# Side-chain replacements in an antibody Fv against an archaeal 4Fe-4S protein

A cysteine sits in a loop of the site considered here, which also takes in aromatic and aliphatic residues on nearby helices. The target is a 4Fe-4S domain-containing protein from Candidatus Bathyarchaeota archaeon, possibly one domain of it. All structures and binding outcomes below come from computation rather than measurement.

Target sequence: MSGSVEGFRVEISRGRCLKDPTKVMIEAFYPEGFGDSVEMLALILPPLKARYSRQNRCTTIINEGRLIGVYSDGRILFCAKDMDEIRSILKYVRNLLEEASRLVREKGPPRVEDVEAYGRISVFKLYDYLPKTNCGLCGYSTCIAFATKVLQGEAKLKDCSLLSIYEWKHLVIKLEKDFNTTILKSLGWFA

Starting Fv: VH: EVQLVESGGGLVQPGGSLRLSCSASGFILYYNLIHWVRQVPGKGLVWISFTLAVPDKTAYADSVRGRFIISRDNAKNTLYLEMNNLRGEDTAVYYCARMEDGRSDWGQGTLVTVSS VL: DIQLTQSPDSLAVSLGERATINCKSSQSLALEEVGVNFLNWYQQRPGQPPRLLIHWASRRASGVPDRFSGSGFGTDFTLTITSLQAEDVAIYYCQQSKKPSKTFGQGTKLEIK

Co-folded model of the target and the binder:
Amino acid sequence: MSGSVEGFRVEISRGRCLKDPTKVMIEAFYPEGFGDSVEMLALILPPLKARYSRQNRCTTIINEGRLIGVYSDGRILFCAKDMDEIRSILKYVRNLLEEASRLVREKGPPRVEDVEAYGRISVFKLYDYLPKTNCGLCGYSTCIAFATKVLQGEAKLKDCSLLSIYEWKHLVIKLEKDFNTTILKSLGWFA
Amino acid sequence: EVQLVESGGGLVQPGGSLRLSCSASGFILYYNLIHWVRQVPGKGLVWISFTLAVPDKTAYADSVRGRFIISRDNAKNTLYLEMNNLRGEDTAVYYCARMEDGRSDWGQGTLVTVSS
Amino acid sequence: DIQLTQSPDSLAVSLGERATINCKSSQSLALEEVGVNFLNWYQQRPGQPPRLLIHWASRRASGVPDRFSGSGFGTDFTLTITSLQAEDVAIYYCQQSKKPSKTFGQGTKLEIK
Repeated sequence: MSGSVEGFRVEISRGRCLKDPTKVMIEAFYPEGFGDSVEMLALILPPLKARYSRQNRCTTIINEGRLIGVYSDGRILFCAKDMDEIRSILKYVRNLLEEASRLVREKGPPRVEDVEAYGRISVFKLYDYLPKTNCGLCGYSTCIAFATKVLQGEAKLKDCSLLSIYEWKHLVIKLEKDFNTTILKSLGWFA
Repeated sequence: EVQLVESGGGLVQPGGSLRLSCSASGFILYYNLIHWVRQVPGKGLVWISFTLAVPDKTAYADSVRGRFIISRDNAKNTLYLEMNNLRGEDTAVYYCARMEDGRSDWGQGTLVTVSS
Repeated sequence: DIQLTQSPDSLAVSLGERATINCKSSQSLALEEVGVNFLNWYQQRPGQPPRLLIHWASRRASGVPDRFSGSGFGTDFTLTITSLQAEDVAIYYCQQSKKPSKTFGQGTKLEIK
């Protein structure tokens, strides 16, 4: 089956949906491709919810338990069971690609090494920028649990209110030195 | 150089009261979760309370709730444990501690003896 | 509340041999996303405050000799002391750090046989 949905040409792919056999693999296609917006997708999403592969030139997104492949050549691959799910996923991806494209125009294409470093950031790496007091001010009983939630996009880095206090200013200086503003925004530092 | 120093232990009669102090150097108590832990001589370690100033959260083990009260003097970087209606089973060495990931800081403890 | 039960209550081990101490938690201590378990081990020599040996089940604290190691996941944890030394005579406690109310096990007394 093929057709146009949310501005993409949609077909049933040859692939199989091993995790849910009631679904079929869908391939959506945009002929002009997505170019550098694919790398930018990985920077604007939480690191545990998106990963860029240089080899495949693809950002894989995890959204509501779904895996969605977004390729620089214009392909979008995912599993869906009906047209409502197809439309929902494609609207979500289109909105992200519009934001990513806007950022590429404003800031230029991202450096691939920065995209790869962000995608490989570990919970322990982020934890190193936290006070390690386990004070609970952020709503989590340990700093390592908070770091995990930030990387999952379930908490904002600024929720650690101790980081706004002079005693921990050195951690903030290191954080702002090691990460660019797009990454810091994605971690919830600014808003 | 992080240090915690407990003081104020001593002999007290059942039903009496005593105030322990926990003074810190090398860090600011106000921003840290601080615990009180006690140990009956010859027995194991028993957690009895923690306190956190921001947000203001203090919790007590059931065995001391309503009888023990934590207060603080931030200018002195000092916590207090006010122990009321003391019983024989409150006889113990009392420690204050900061327990961070991969590091803990304990004082030497102060002995409280509740005896007639 | 999270309760911790240690076994054995005491043991005697010859110098240079291996000692094994177990701790069981009433609740899972795992943060499964990263493989961290919120279980610590403390050593307490007579007349001294507790000393942190192992944090997050398996990580040695600074200055702790290699002969101390920890393992376990979820609810079951083990402290192992290899090549036992005379200075290892102490009481050993497991302690949960998942919640701010830091519960301890009842302790295990280690003696030289």

Numbering is sequential along each chain. Antibody residues are marked HC (heavy chain) or LC (light chain), and unmarked residues belong to the target.

## Round 1: HC Lys57 to Arg and LC Lys98 to Ser

With these replacements, predicted affinity rises over the starting design, and both are kept. In CDR-H2, HC Lys57 has no stable contact, whereas Arg hydrogen-bonds to the Cys135 backbone and lies against Leu137. LC position 98, in CDR-L3, only grazes Ser141 and Thr142 before and after. The guanidinium's hold on the backbone is a plausible cause, but neither replacement is tested alone.

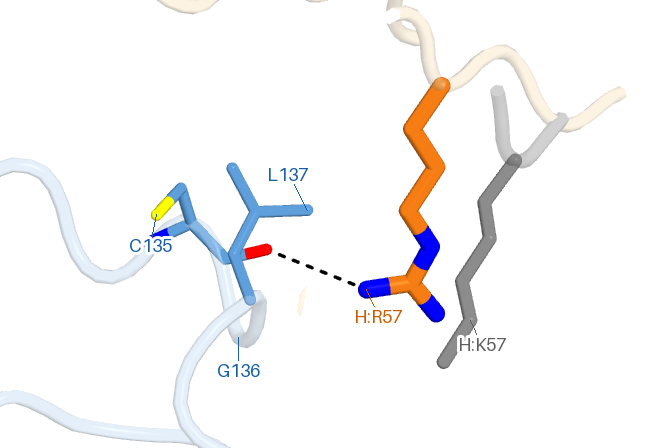
HC Lys57 to Arg beside Cys135, Gly136 and Leu137, with the old side chain gray, the new one orange and target residues blue. Dashes in these pictures mark polar contacts in a single prediction; a bond that most other predictions lack is treated as absent in the text.

## Round 2: LC Phe38 to Ile

Following LC Phe38 to Ile, the target is predicted to be bound far more weakly than by the best design so far. The CDR-L1 ring packs against Thr142 and Ile144, which Ile scarcely reaches. HC Tyr31 also loses Trp168, and HC Leu52 loses Cys135. Hydrophobicity alone seems insufficient without the ring's reach, and Phe stays.

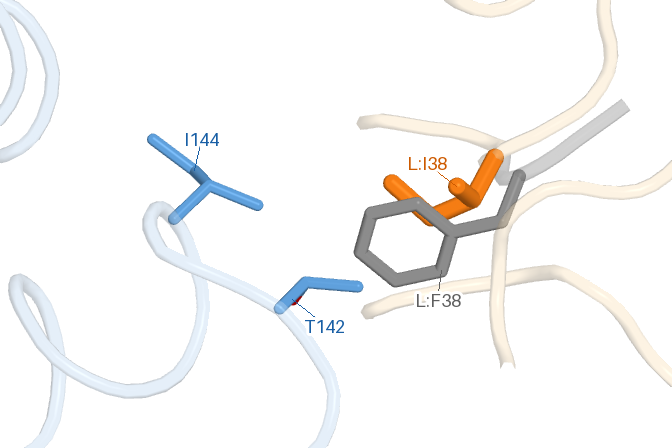
LC Phe38 to Ile, with Thr142 and Ile144.

## Round 3: LC Glu33 to Leu

Compared with the best design so far, the Fv carrying LC Glu33 to Leu shows essentially unchanged predicted affinity. Leu preserves this CDR-L1 position's packing on Thr148 and adds Gln152, while HC Tyr31 loses Trp168. The charge appears dispensable, but Leu is not adopted.

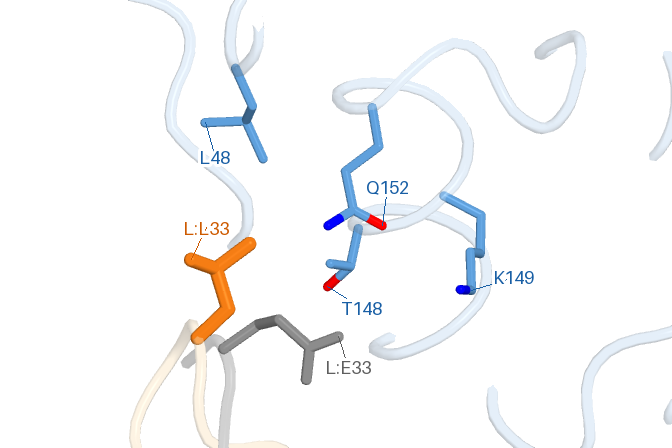
LC Glu33 to Leu, near Thr148, Lys149 and Gln152.

## Round 4: HC Asp101 to Met

When HC Asp101 becomes Met, predicted affinity falls sharply. In CDR-H3, Asp hydrogen-bonds to Tyr127 and Asn134 and rests against the Tyr127 side chain. The variant cannot be placed reliably on the target, so its contacts are unknown, although a thioether is a poor substitute for a carboxylate as a hydrogen-bond acceptor. Asp stays.

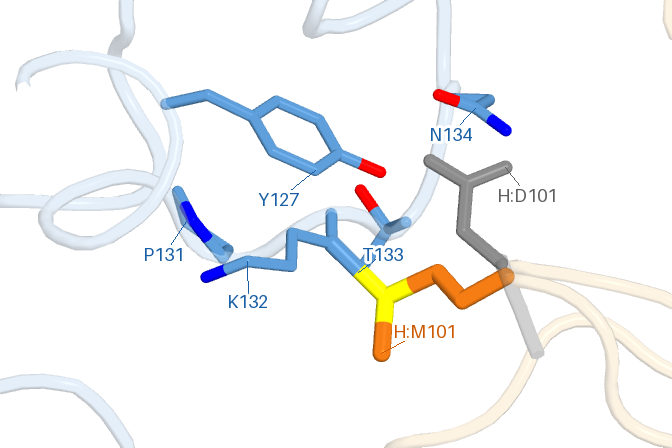
HC Asp101 to Met, near Tyr127, Lys132 and Asn134.

## Round 5: LC Leu31 to Asn

After LC Leu31 to Asn, binding is expected to be weaker than for the best design so far. This CDR-L1 Leu covers Ile144 and Ala145, whereas Asn only brushes Ala145. LC Glu33 gains a salt bridge to Lys149, and LC Val34 trades Val123 for Ile144 and Thr148. These shifts apparently fail to repay the lost nonpolar packing, and Leu is retained.

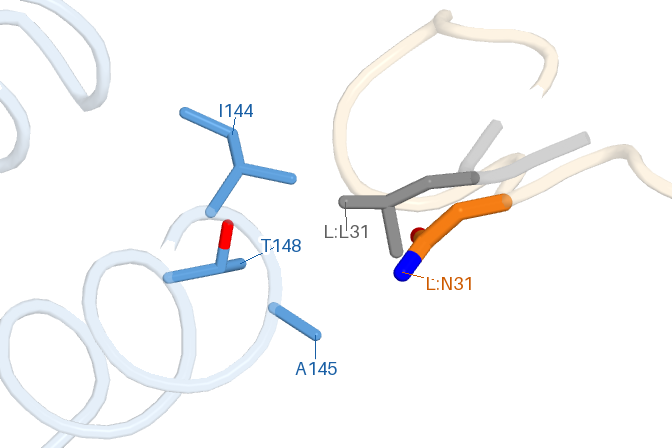
LC Leu31 to Asn, with Ile144, Ala145 and Thr148.

## Round 6: HC Glu100 to Asp and LC Phe38 to Trp

Relative to the best design so far, this pair brings a large loss of predicted affinity and is discarded. Beforehand, HC Glu100 in CDR-H3 lightly touches Lys132 and Thr133, and LC Phe38 lies on Thr142 and Ile144. No dependable binding geometry emerges afterward. The larger indole may crowd the site, but its effect cannot be separated from shortening the acid.

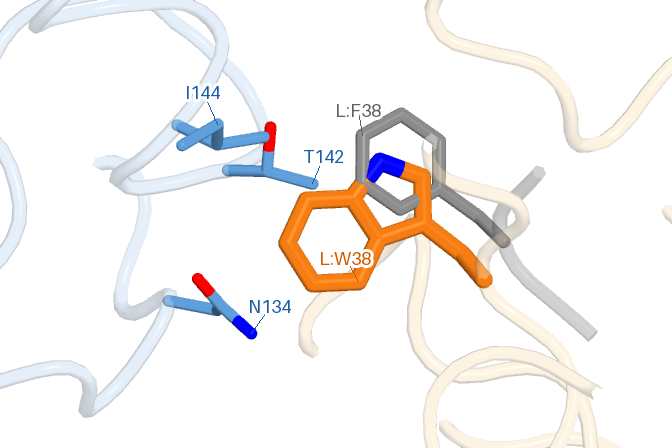
LC Phe38 to Trp, with Asn134, Thr142 and Ile144.

## Round 7: HC Asn32 to Tyr

Through HC Asn32 to Tyr, modelled affinity rises, and the variant becomes the best design so far. The CDR-H1 Asn hydrogen-bonds to Glu167. Tyr maintains a bond to that residue and also packs against it and Trp168. The benefit probably comes from adding an aromatic surface while retaining a hydrogen-bond donor.

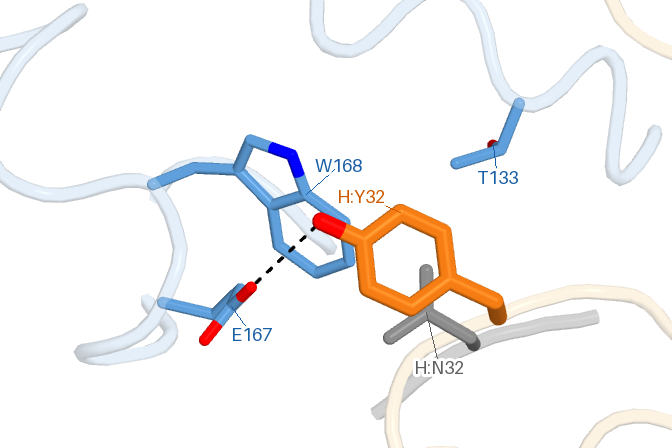
HC Asn32 to Tyr, with Thr133, Glu167 and Trp168.

## Round 8: LC Glu33 to Leu

Following this replacement, now made alongside HC Tyr32, the target is predicted to be bound about as well as by the best design so far. Leu again adds Gln152 to the existing Thr148 contact, this time with no loss elsewhere. Extra packing here seems to count for little, and Glu remains.

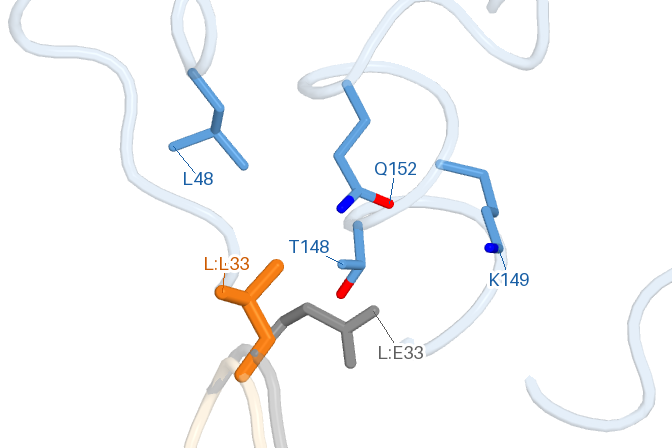
LC Glu33 to Leu, near Thr148, Lys149 and Gln152.

## Round 9: HC Pro55 to Phe

Against the best design so far, the Fv with HC Pro55 to Phe shows a gain in predicted affinity and is carried forward. In CDR-H2, Pro packs only on Leu137, while Phe extends to Ser161, Leu162 and Ile165. HC Val54 gives up Ile165, but HC Leu33 now meets Cys135 and LC Pro100 meets Ser141. The ring likely fills a mostly hydrophobic patch that Pro is too small to span.

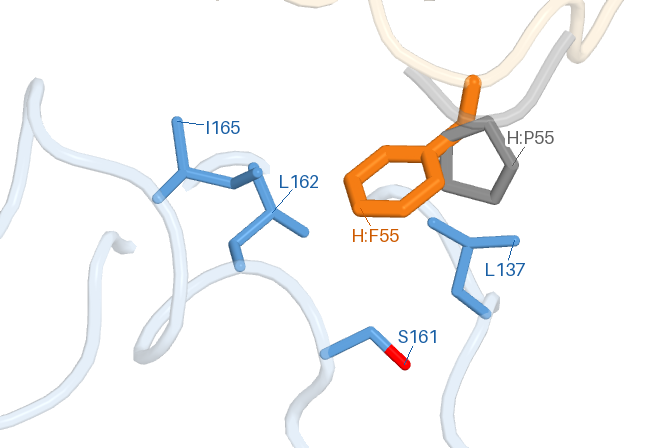
HC Pro55 to Phe, with Leu137, Ser161, Leu162 and Ile165.

## Round 10: HC Asp101 to Gly

When HC Asp101 becomes Gly, computed affinity falls. The bonds to Tyr127 and Asn134 give way to a main-chain hydrogen bond with Lys132, while HC Glu100 picks up Thr133 and bonds to Asn134. HC Tyr31 loses Trp168, HC Leu33 loses Cys135, and LC Pro100 loses Ser141. Together with the Met result, this suggests that a carboxylate at this exact position matters, and Asp is kept.

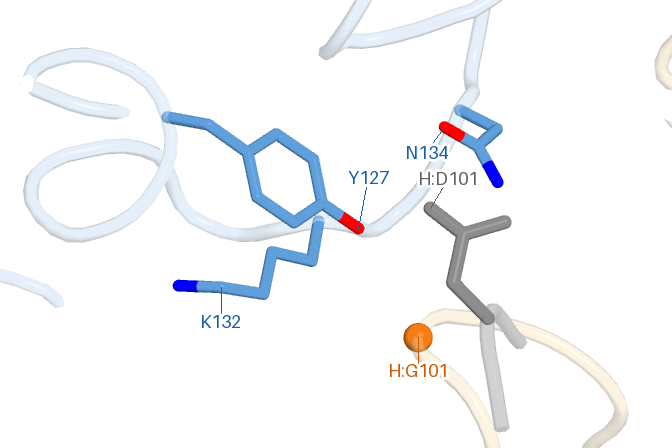
HC Asp101 to Gly, with Tyr127, Lys132 and Asn134.

## Round 11: LC Val36 to Pro and LC Pro100 to Ala

After these replacements, binding is expected to be much weaker than for the best design so far, and both are dropped. LC position 36, in CDR-L1, moves from Phe124 to Ile144. LC position 100, in CDR-L3, exchanges packing on Ser141 for glancing contact with Asn134 and Cys135. HC Val54 regains Ile165 and LC Ser98 makes a backbone hydrogen bond with Ser141, but HC Leu33 loses Cys135, LC Glu33 loses Thr148, and LC Val34 loses Val123. Adding or removing a proline could reshape either loop, so neither replacement can be singled out.

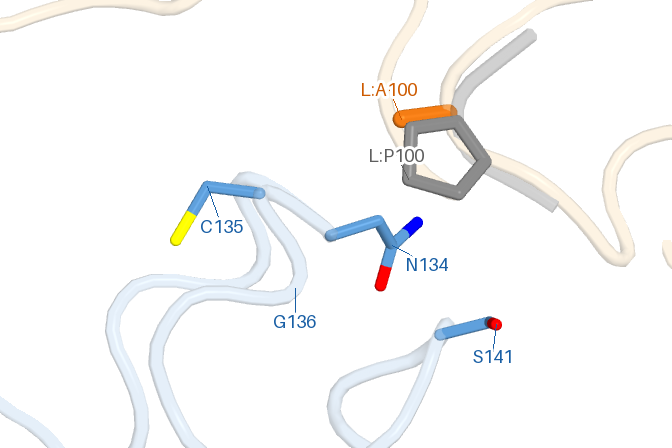
LC Pro100 to Ala, near Asn134, Cys135 and Ser141.

## Round 12: LC Leu31 to Thr

Compared with the best design so far, LC Leu31 to Thr shows a loss of predicted affinity. Thr makes no lasting contact where Leu covers Ile144 and Ala145. LC Val34 also leaves Phe124, although LC Glu33 packs on Gln152. Like Asn, Thr seems too short and polar for this helix surface, so Leu stays.

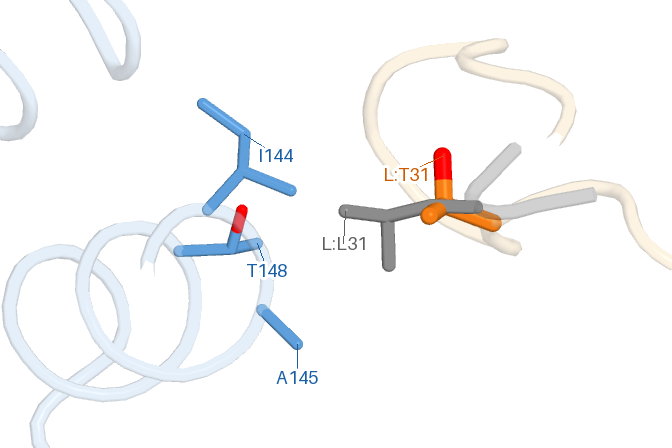
LC Leu31 to Thr, with Ile144, Ala145 and Thr148.

## Round 13: LC Ser98 to Gln

With LC Ser98 to Gln, modelled affinity holds steady. Both side chains merely skim Ser141 and Thr142, and HC Tyr31 loses Trp168 without evident cost. The position appears peripheral, and Ser is retained.

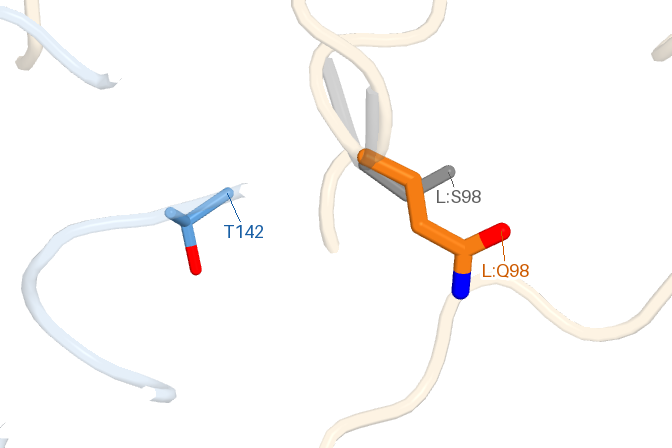
LC Ser98 to Gln, beside Thr142.

## Round 14: HC Glu100 to Met

Following HC Glu100 to Met, the target is expected to be bound about as well as by the best design so far. Met turns a faint contact with Lys132 into packing, but this apparently adds little, and Glu remains.

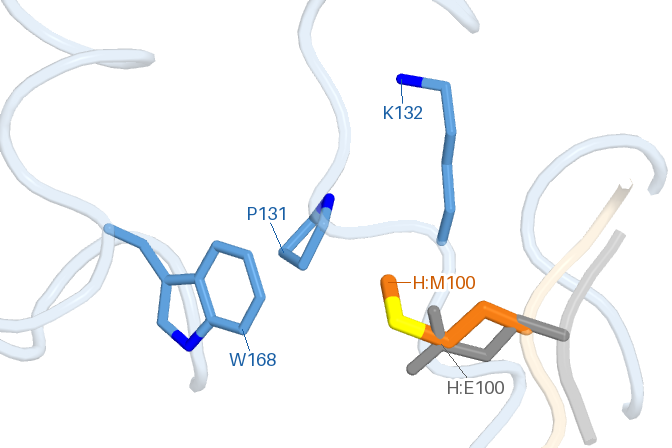
HC Glu100 to Met, with Pro131, Lys132 and Trp168.

## The final design and what the target favors

The best design overall is that of round 9, carrying HC Asn32 to Tyr, HC Pro55 to Phe, HC Lys57 to Arg and LC Lys98 to Ser. Its predicted binding is far stronger than that of the starting Fv, and its interface is modelled with moderate confidence.

Final Fv: VH: EVQLVESGGGLVQPGGSLRLSCSASGFILYYYLIHWVRQVPGKGLVWISFTLAVFDRTAYADSVRGRFIISRDNAKNTLYLEMNNLRGEDTAVYYCARMEDGRSDWGQGTLVTVSS VL: DIQLTQSPDSLAVSLGERATINCKSSQSLALEEVGVNFLNWYQQRPGQPPRLLIHWASRRASGVPDRFSGSGFGTDFTLTITSLQAEDVAIYYCQQSSKPSKTFGQGTKLEIK

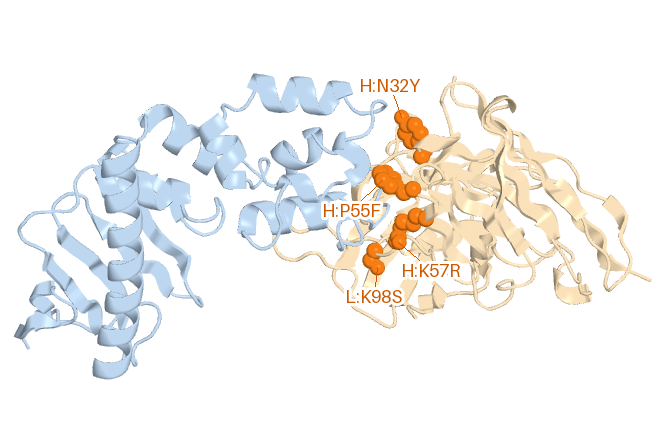
The whole final complex, with the target pale blue, the Fv pale orange and side chains that differ from the start as orange spheres.

The predictions favor an Asp at HC 101 that bonds to Tyr127 and Asn134, flanked by well-fitted hydrophobic packing. On the light chain, that means Phe at LC 38 against Thr142 and Ile144, and Leu at LC 31 over Ile144 and Ala145. LC Val34, LC Val36 and LC Trp56 cover Phe124, though none is tested alone. On the heavy chain, the predictions favor a hydrogen-bonding aromatic at HC 32 for Glu167 and Trp168, and Phe at HC 55 across Leu137, Leu162 and Ile165. Arg at HC 57, bonding to the Cys135 backbone, is supported only jointly with LC Ser98.

Replacements at LC 33 and HC 100 that add peripheral packing, and Gln at LC 98, bring little predicted change. The predictions argue against removing the HC 101 carboxylate, placing short polar residues at LC 31, or giving up the LC 38 ring. They also disfavor pairing LC Trp38 with HC Asp100, or LC Pro36 with LC Ala100.